Q: What are the two sequences?

A: The target is a DUF3509 domain-containing protein from Pseudomonas: MSTPLSLDAAEKLVVRAFVPLGCVTSANPDGKSFGFSVLNAQGEQVFALAEVTSAQYGNPMALKCLIEEARQEVIQKGETLNAWEMPFITDPDALPPPAVN

The starting design is a 76-residue minibinder: EKLSKKEYRRFFFENVRIIIKMLKAMGFPASGILAFIRMNSEGGFEIYDNEELKKIKKAVRKAIRIIIRRRRRRRR

A model of the two together, with the target as the first chain:
């Protein structure tokens, strides 16, 4: 059974999944869930989800499926995304920093 | 005016579309705005060598102050 992801790690994973588009995340007031928005180069919101619960992001496979579904919606709207794969996560608080190009 | 780091991130998230529109009106290119958004969302970089990102950061703070003032005025 996979180690549960922290809220902070899950937010960073989501942001990375939508490069080169913009992605903004924030913890909700309950401190247990977060929301995110995906923005195109025109500044238009092409996807948003107000609540990603701890049950959804704490399970890496559940988070992978959520991200993949969101990516498909963004692509269907005509946007281009970089290739993305769910990384191996062995320490939910030590997510590696994004690669520098 | 005195937003905590958490309050700033929350406000930015809730108002990102308005903030982007204001940044474009200030003359910032979309590519720089999106680069800032990505860097800010990954925990925010505390030290920037990039002068463009520093300018965008300042402009975002200004935009937030303007939005807050406009909302206070509308409530009165």
């Amino acid at each position: 059974m996979s180690t549960p992801l922290s809220l902070d790690a899950a937010e960073k994973l989501v942001v990375r999944a939508f490069v080169p588009l913009g992605c903004v995340t924030s913890a909700n007031p309950d401190g247990k869930s977060f929301g995110f928005s995906v923005l195109n180069a025109q500044g238009e919101q092409v996807f948003a989800l107000a609540e990603v619960t701890s049950a959804q992001y704490g399970n890496p496979m559940a988070l992978k499926c959520l991200i993949e579904e969101a990516r498909q919606e963004v692509i269907q709207k005509g946007e281009t995304l970089n290739a993305w794969e769910m990384p191996f996560i062995t320490d939910p608080d030590a997510l590696p920093p994004p690669a520098v190009n | 005016e005195k937003l905590s780091k958490k309050e700033y991130r929350r406000f930015f998230f809730e108002n990102v579309r308005i903030i982007i529109k204001m940044l474009k009106a200030m003359g910032f290119p979309a590519s720089g705005i999106l680069a800032f958004i990505r860097m800010n969302s990954e925990g925010g970089f505390e030290i920037y060598d990039n002068e463009e990102l520093k300018k965008i950061k300042k402009a975002v703070r200004k935009a937030i102050r303007i939005i807050i003032r406009r909302r206070r005025r509308r409530r009165r």

Q: Where is the site?

A: The binder's first two helices cover target strands around V24 and L39, neighbouring loops, and a helix bearing E11 and V15. All structures and changes in binding here are computed, not measured.

Q: What happens to binding with R9->K?

A: It is predicted to improve, and this variant becomes the parent. In helix 1, lysine keeps the salt bridge to target E11 but loses arginine's hydrogen bonds to target T25, while binder R38 gains contact with target P20. These contacts don't clearly explain the gain.

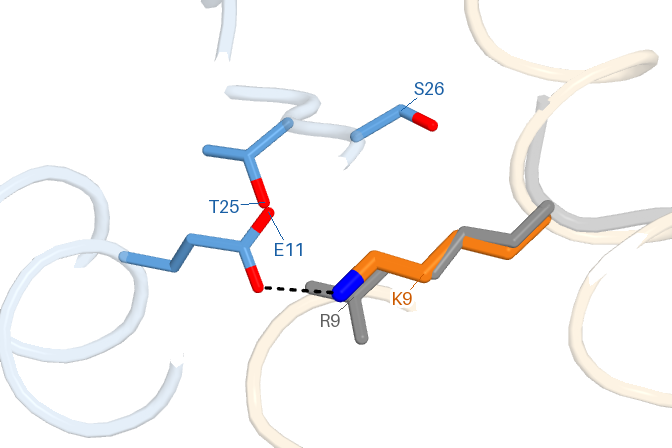
R9->K beside target E11, T25 and S26, with the old side chain gray, the new one orange and the target's residues blue. In every panel, a dashed line is a polar contact in that particular model; the text counts only contacts that most of the models share.

Q: Would R10->Y + K24->Q hurt binding?

A: Yes, badly: no reliable complex is predicted. In the parent's first helix, R10 hydrogen-bonds to target N28 and the A27 backbone, and K24 to the target's Q42 backbone. Both substitutions remove a long, charged donor, and either could be responsible.

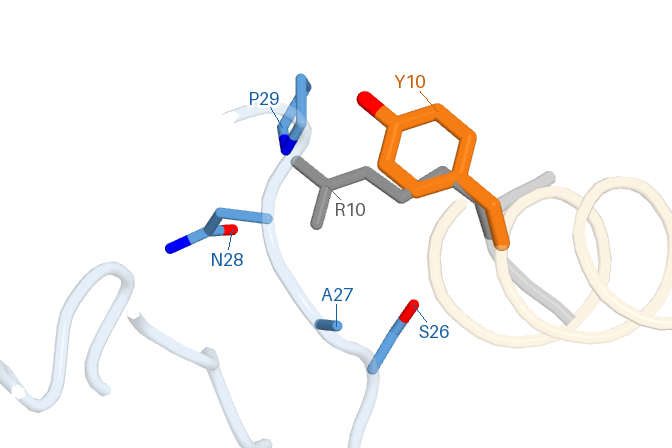
R10->Y beside target A27, N28 and P29.

Q: Is F13->V + V16->A + L34->G neutral?

A: No, it is predicted to be very detrimental, leaving no dependable pose. F13 lies across target V24, T25, S26, G35 and F36; V16 meets target V24 and L39; and L34, in helix 2, meets target L21 and A41. Shrinking them together probably hollows out the interface.

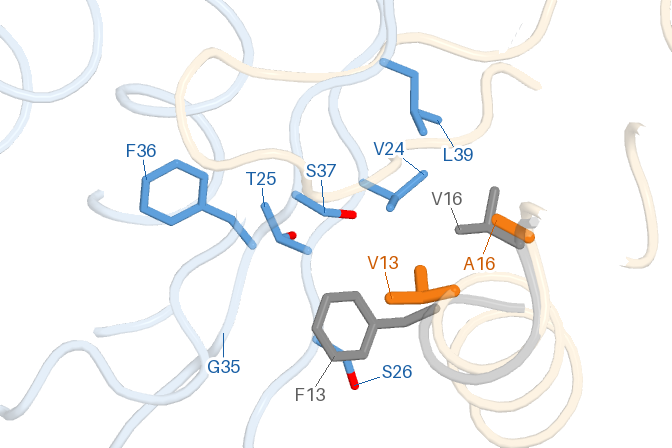
F13->V and V16->A, laid onto the parent's pose, near target V24, F36 and L39.

Q: What does R10->K alone do?

A: Predicted binding gets much weaker, with no convincing placement. Lysine preserves the charge, so the bonds to target A27 and N28 may need arginine's reach and branched hydrogen-bonding group.

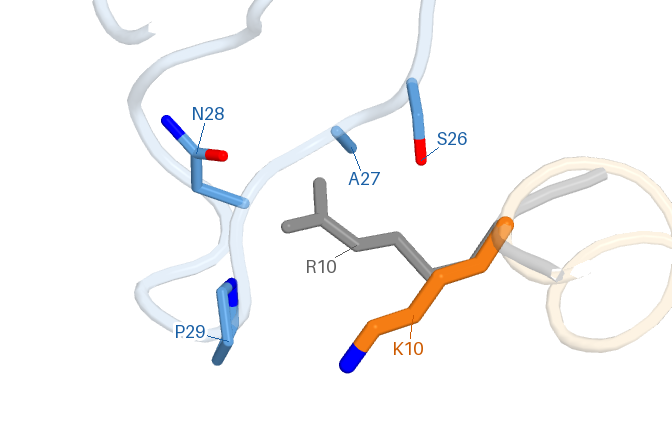
R10->K beside target S26, A27 and N28.

Q: Would S31->T + L34->Y + R38->W hurt?

A: Yes, severely; the prediction finds no trustworthy pose. Within helix 2, S31 has no steady target contact, but L34 touches the target's loops, and R38 rests on target V19, P20 and L21, hydrogen-bonding to the L21 backbone. Bulky rings may crowd this area, though no substitution is isolated.

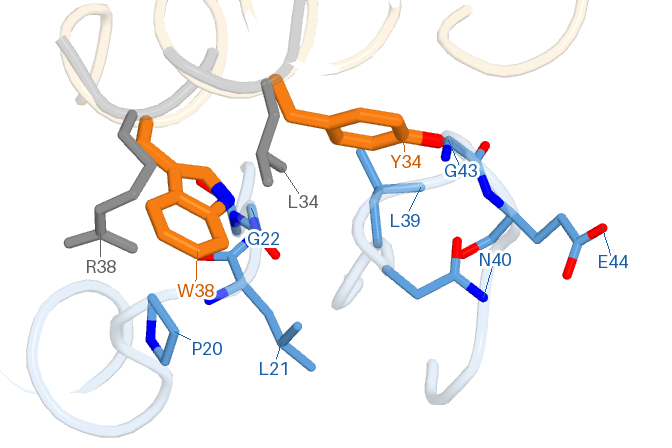
R38->W and L34->Y, laid onto the parent's pose, near target P20, L21 and L39.

Q: Is F13->L neutral?

A: No, it is computed to be far worse, with no credible docking. Leucine is still hydrophobic, so the target strands around V24 and G35 seem to need the broad, flat ring. Glycine, having no side chain, can leave room for one.

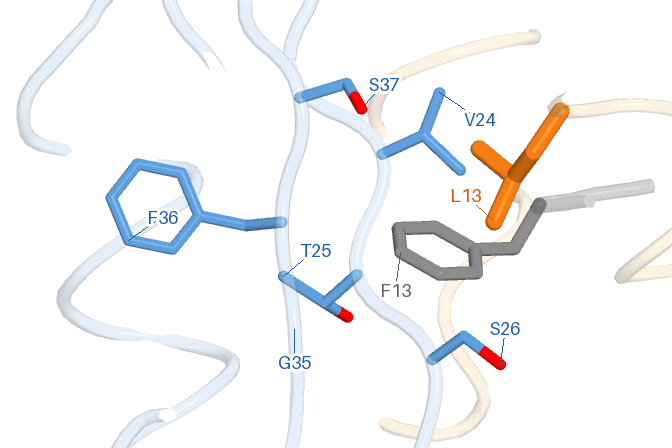
F13->L beside target V24, G35 and F36.

Q: What happens with R17->A + A30->V + L34->Q?

A: Predicted binding falls sharply, and the pose becomes uncertain. R17 leans on target Q45, A30 only grazes target A41 and Q42, and L34 offers a nonpolar surface to target L21 and A41. Lost contact, crowding or added polarity could each contribute.

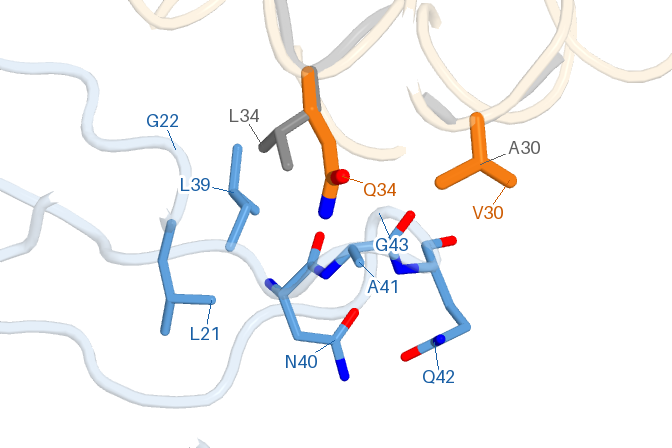
L34->Q and A30->V, laid onto the parent's pose, near target L21, A41 and Q42.

Q: Would V16->P hurt?

A: Yes, it's predicted to. Proline still touches target L39 but leaves V24. Helix 2 gains some contacts, while binder R17 and K24 lose target Q45 and Q42, respectively. Proline lacks a backbone NH and probably distorts helix 1.

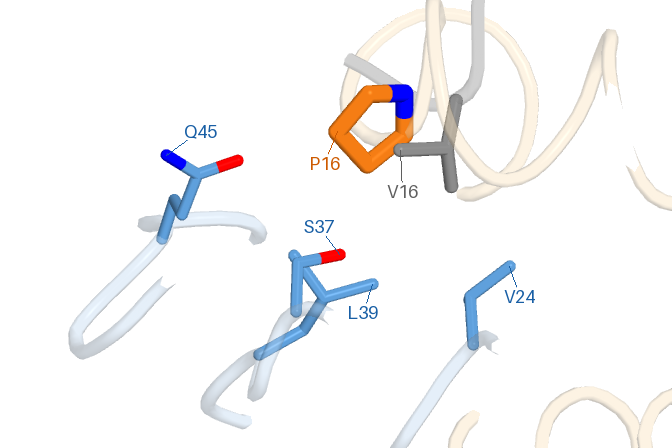
V16->P beside target V24 and L39.

Q: Is F12->L + L34->I + E42->L neutral?

A: No, it is predicted to be highly beneficial and becomes the parent. Binder position 12 gives up target V24, and position 34 trades target L21 for L39 while keeping A41. Where E42 only brushed target V15, leucine nestles against K12, V15 and R16. Binder R38 shifts its backbone hydrogen bond from target L21 to P20, and I37 leaves target G22.

Leucine plausibly suits the target's valine and the aliphatic stems of its lysine and arginine, but the credit belongs to the substitutions as a group.

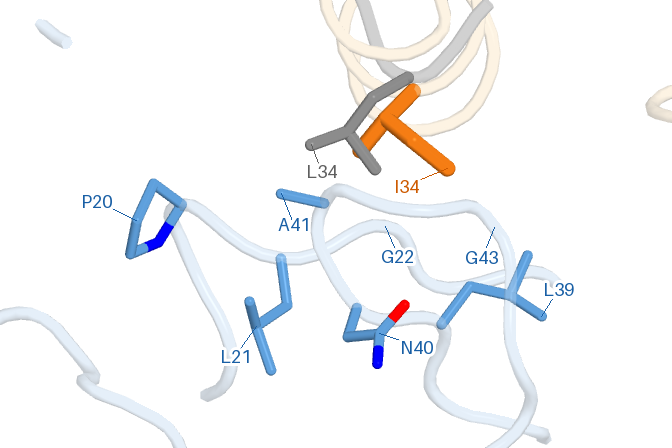
L34->I beside target L21, L39 and A41.

Q: What happens with E1->S + D49->R?

A: Predicted binding improves, and both are carried forward. Neither the binder's first residue nor position 49 in helix 3 steadily touches the target, before or after. The net charge becomes more positive, but contacts don't explain the result.

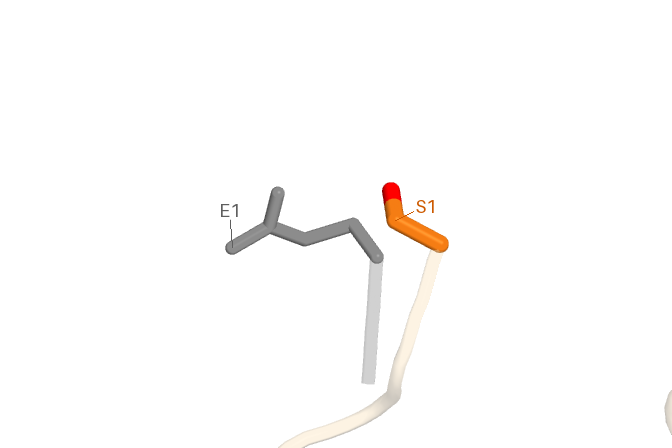
E1->S, with no target residue close enough to draw.

Q: Would F13->H hurt?

A: Yes, it's expected to hurt greatly. Histidine keeps target V24, T25 and S26 and adds a hydrogen bond to S37, but loses G35 and F36. Alongside the leucine result, this suggests the position needs a ring that is both large and nonpolar.

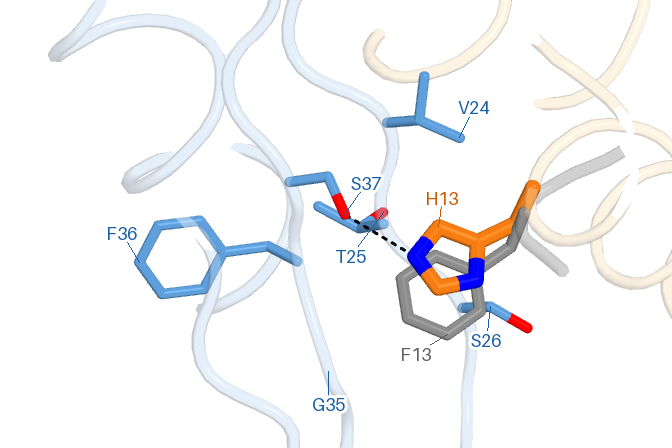
F13->H beside target V24, G35, F36 and S37.

Q: Is V16->P neutral in the current parent?

A: No, it is predicted to be strongly detrimental. Proline again loses target V24. Binder K9 loses its salt bridge to target E11, and F13 exchanges target T25 for S37, consistent with a disturbed helix. A new contact between binder I34 and target N40 evidently doesn't compensate.

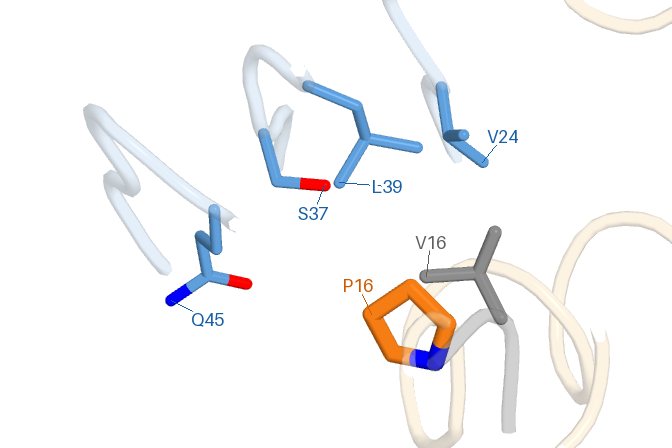
V16->P near target V24, S37 and L39.

Q: What happens with F11->V + F36->Y + S41->Q?

A: Binding is modelled as much weaker, without a reliable pose. Binder F11 and F36 make no steady target contact, though they may support the fold. S41, in helix 2, sits against target V15 and hydrogen-bonds to the C23 backbone. Glutamine may be too long there, but it isn't tested alone.

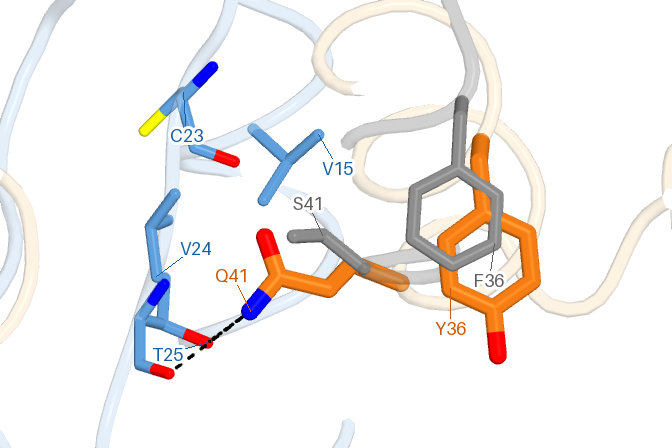
S41->Q and F36->Y near target V15, C23 and V24.

Q: Would V16->P + S41->Q hurt?

A: Yes, heavily; no well-defined complex is predicted. This disturbs both V16's contact with target V24 and S41's bond to target C23. Proline is already unfavorable alone, so glutamine's share is unclear.

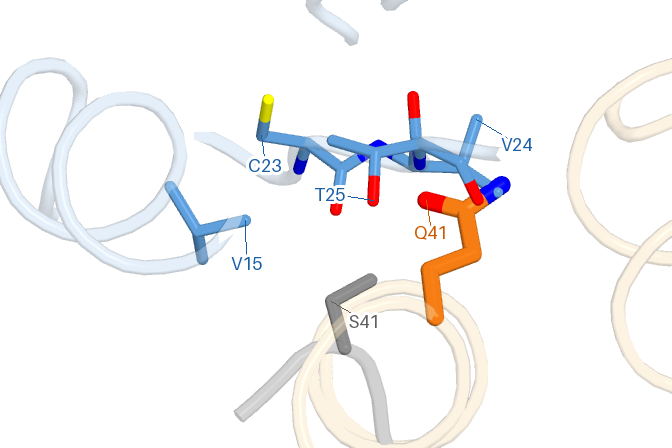
S41->Q, laid onto the parent's pose, near target V15 and C23.

Q: Is E14->D + R74->A neutral?

A: Yes, roughly neutral in the prediction, so the parent stays. These positions, in binder helices 1 and 4, have no steady target contact with either set of side chains.

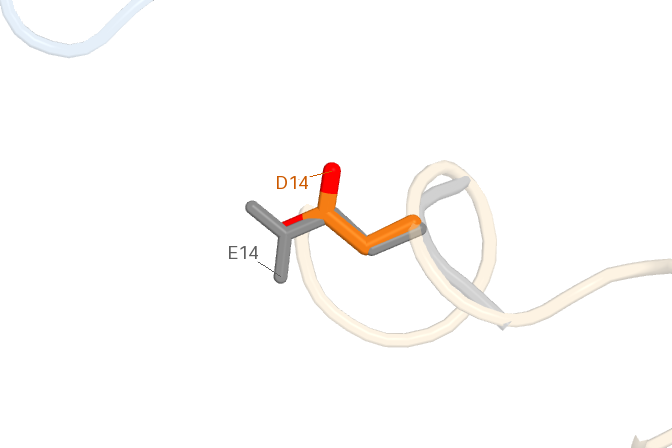
E14->D, with no target residue near enough to show.

Q: What happens with R38->P?

A: Predicted binding drops steeply, and no pose is convincing. R38 rests on target V19 and hydrogen-bonds to the P20 backbone. Proline cannot donate that bond and probably bends helix 2 as well.

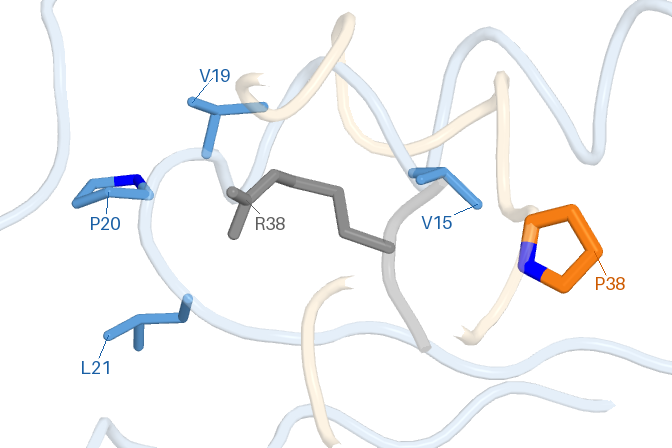
R38->P, laid onto the parent's pose, near target V19, P20 and L21.

Q: Which design is best overall?

A: The one carrying E1->S + R9->K + F12->L + L34->I + E42->L + D49->R, predicted to bind far better than the start, with a confident interface: SKLSKKEYKRFLFENVRIIIKMLKAMGFPASGIIAFIRMNSLGGFEIYRNEELKKIKKAVRKAIRIIIRRRRRRRR

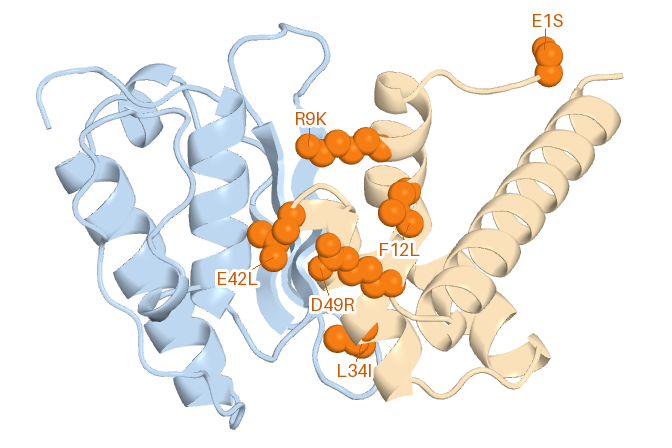
The final complex, with the target pale blue, the binder pale orange and side chains that differ from the start as orange spheres.

Q: What does this target want from a binder?

A: In helix 1, the predictions favor phenylalanine at 13 over the target's strands, arginine at 10 for target A27 and N28, lysine at 9 for target E11, and valine at 16 against target V24 and L39. In helix 2, they favor arginine at 38 by target P20. Combined substitutions more tentatively support aliphatic side chains at 34 and 42, a small hydrogen-bonding serine at 41, and lysine at 24. Binder I20, A30 and I37 complete the interface but are never varied alone.

The predictions disfavor proline at 16 or 38, and even seemingly mild replacements at 10 and 13, where the side chain's exact shape appears to matter.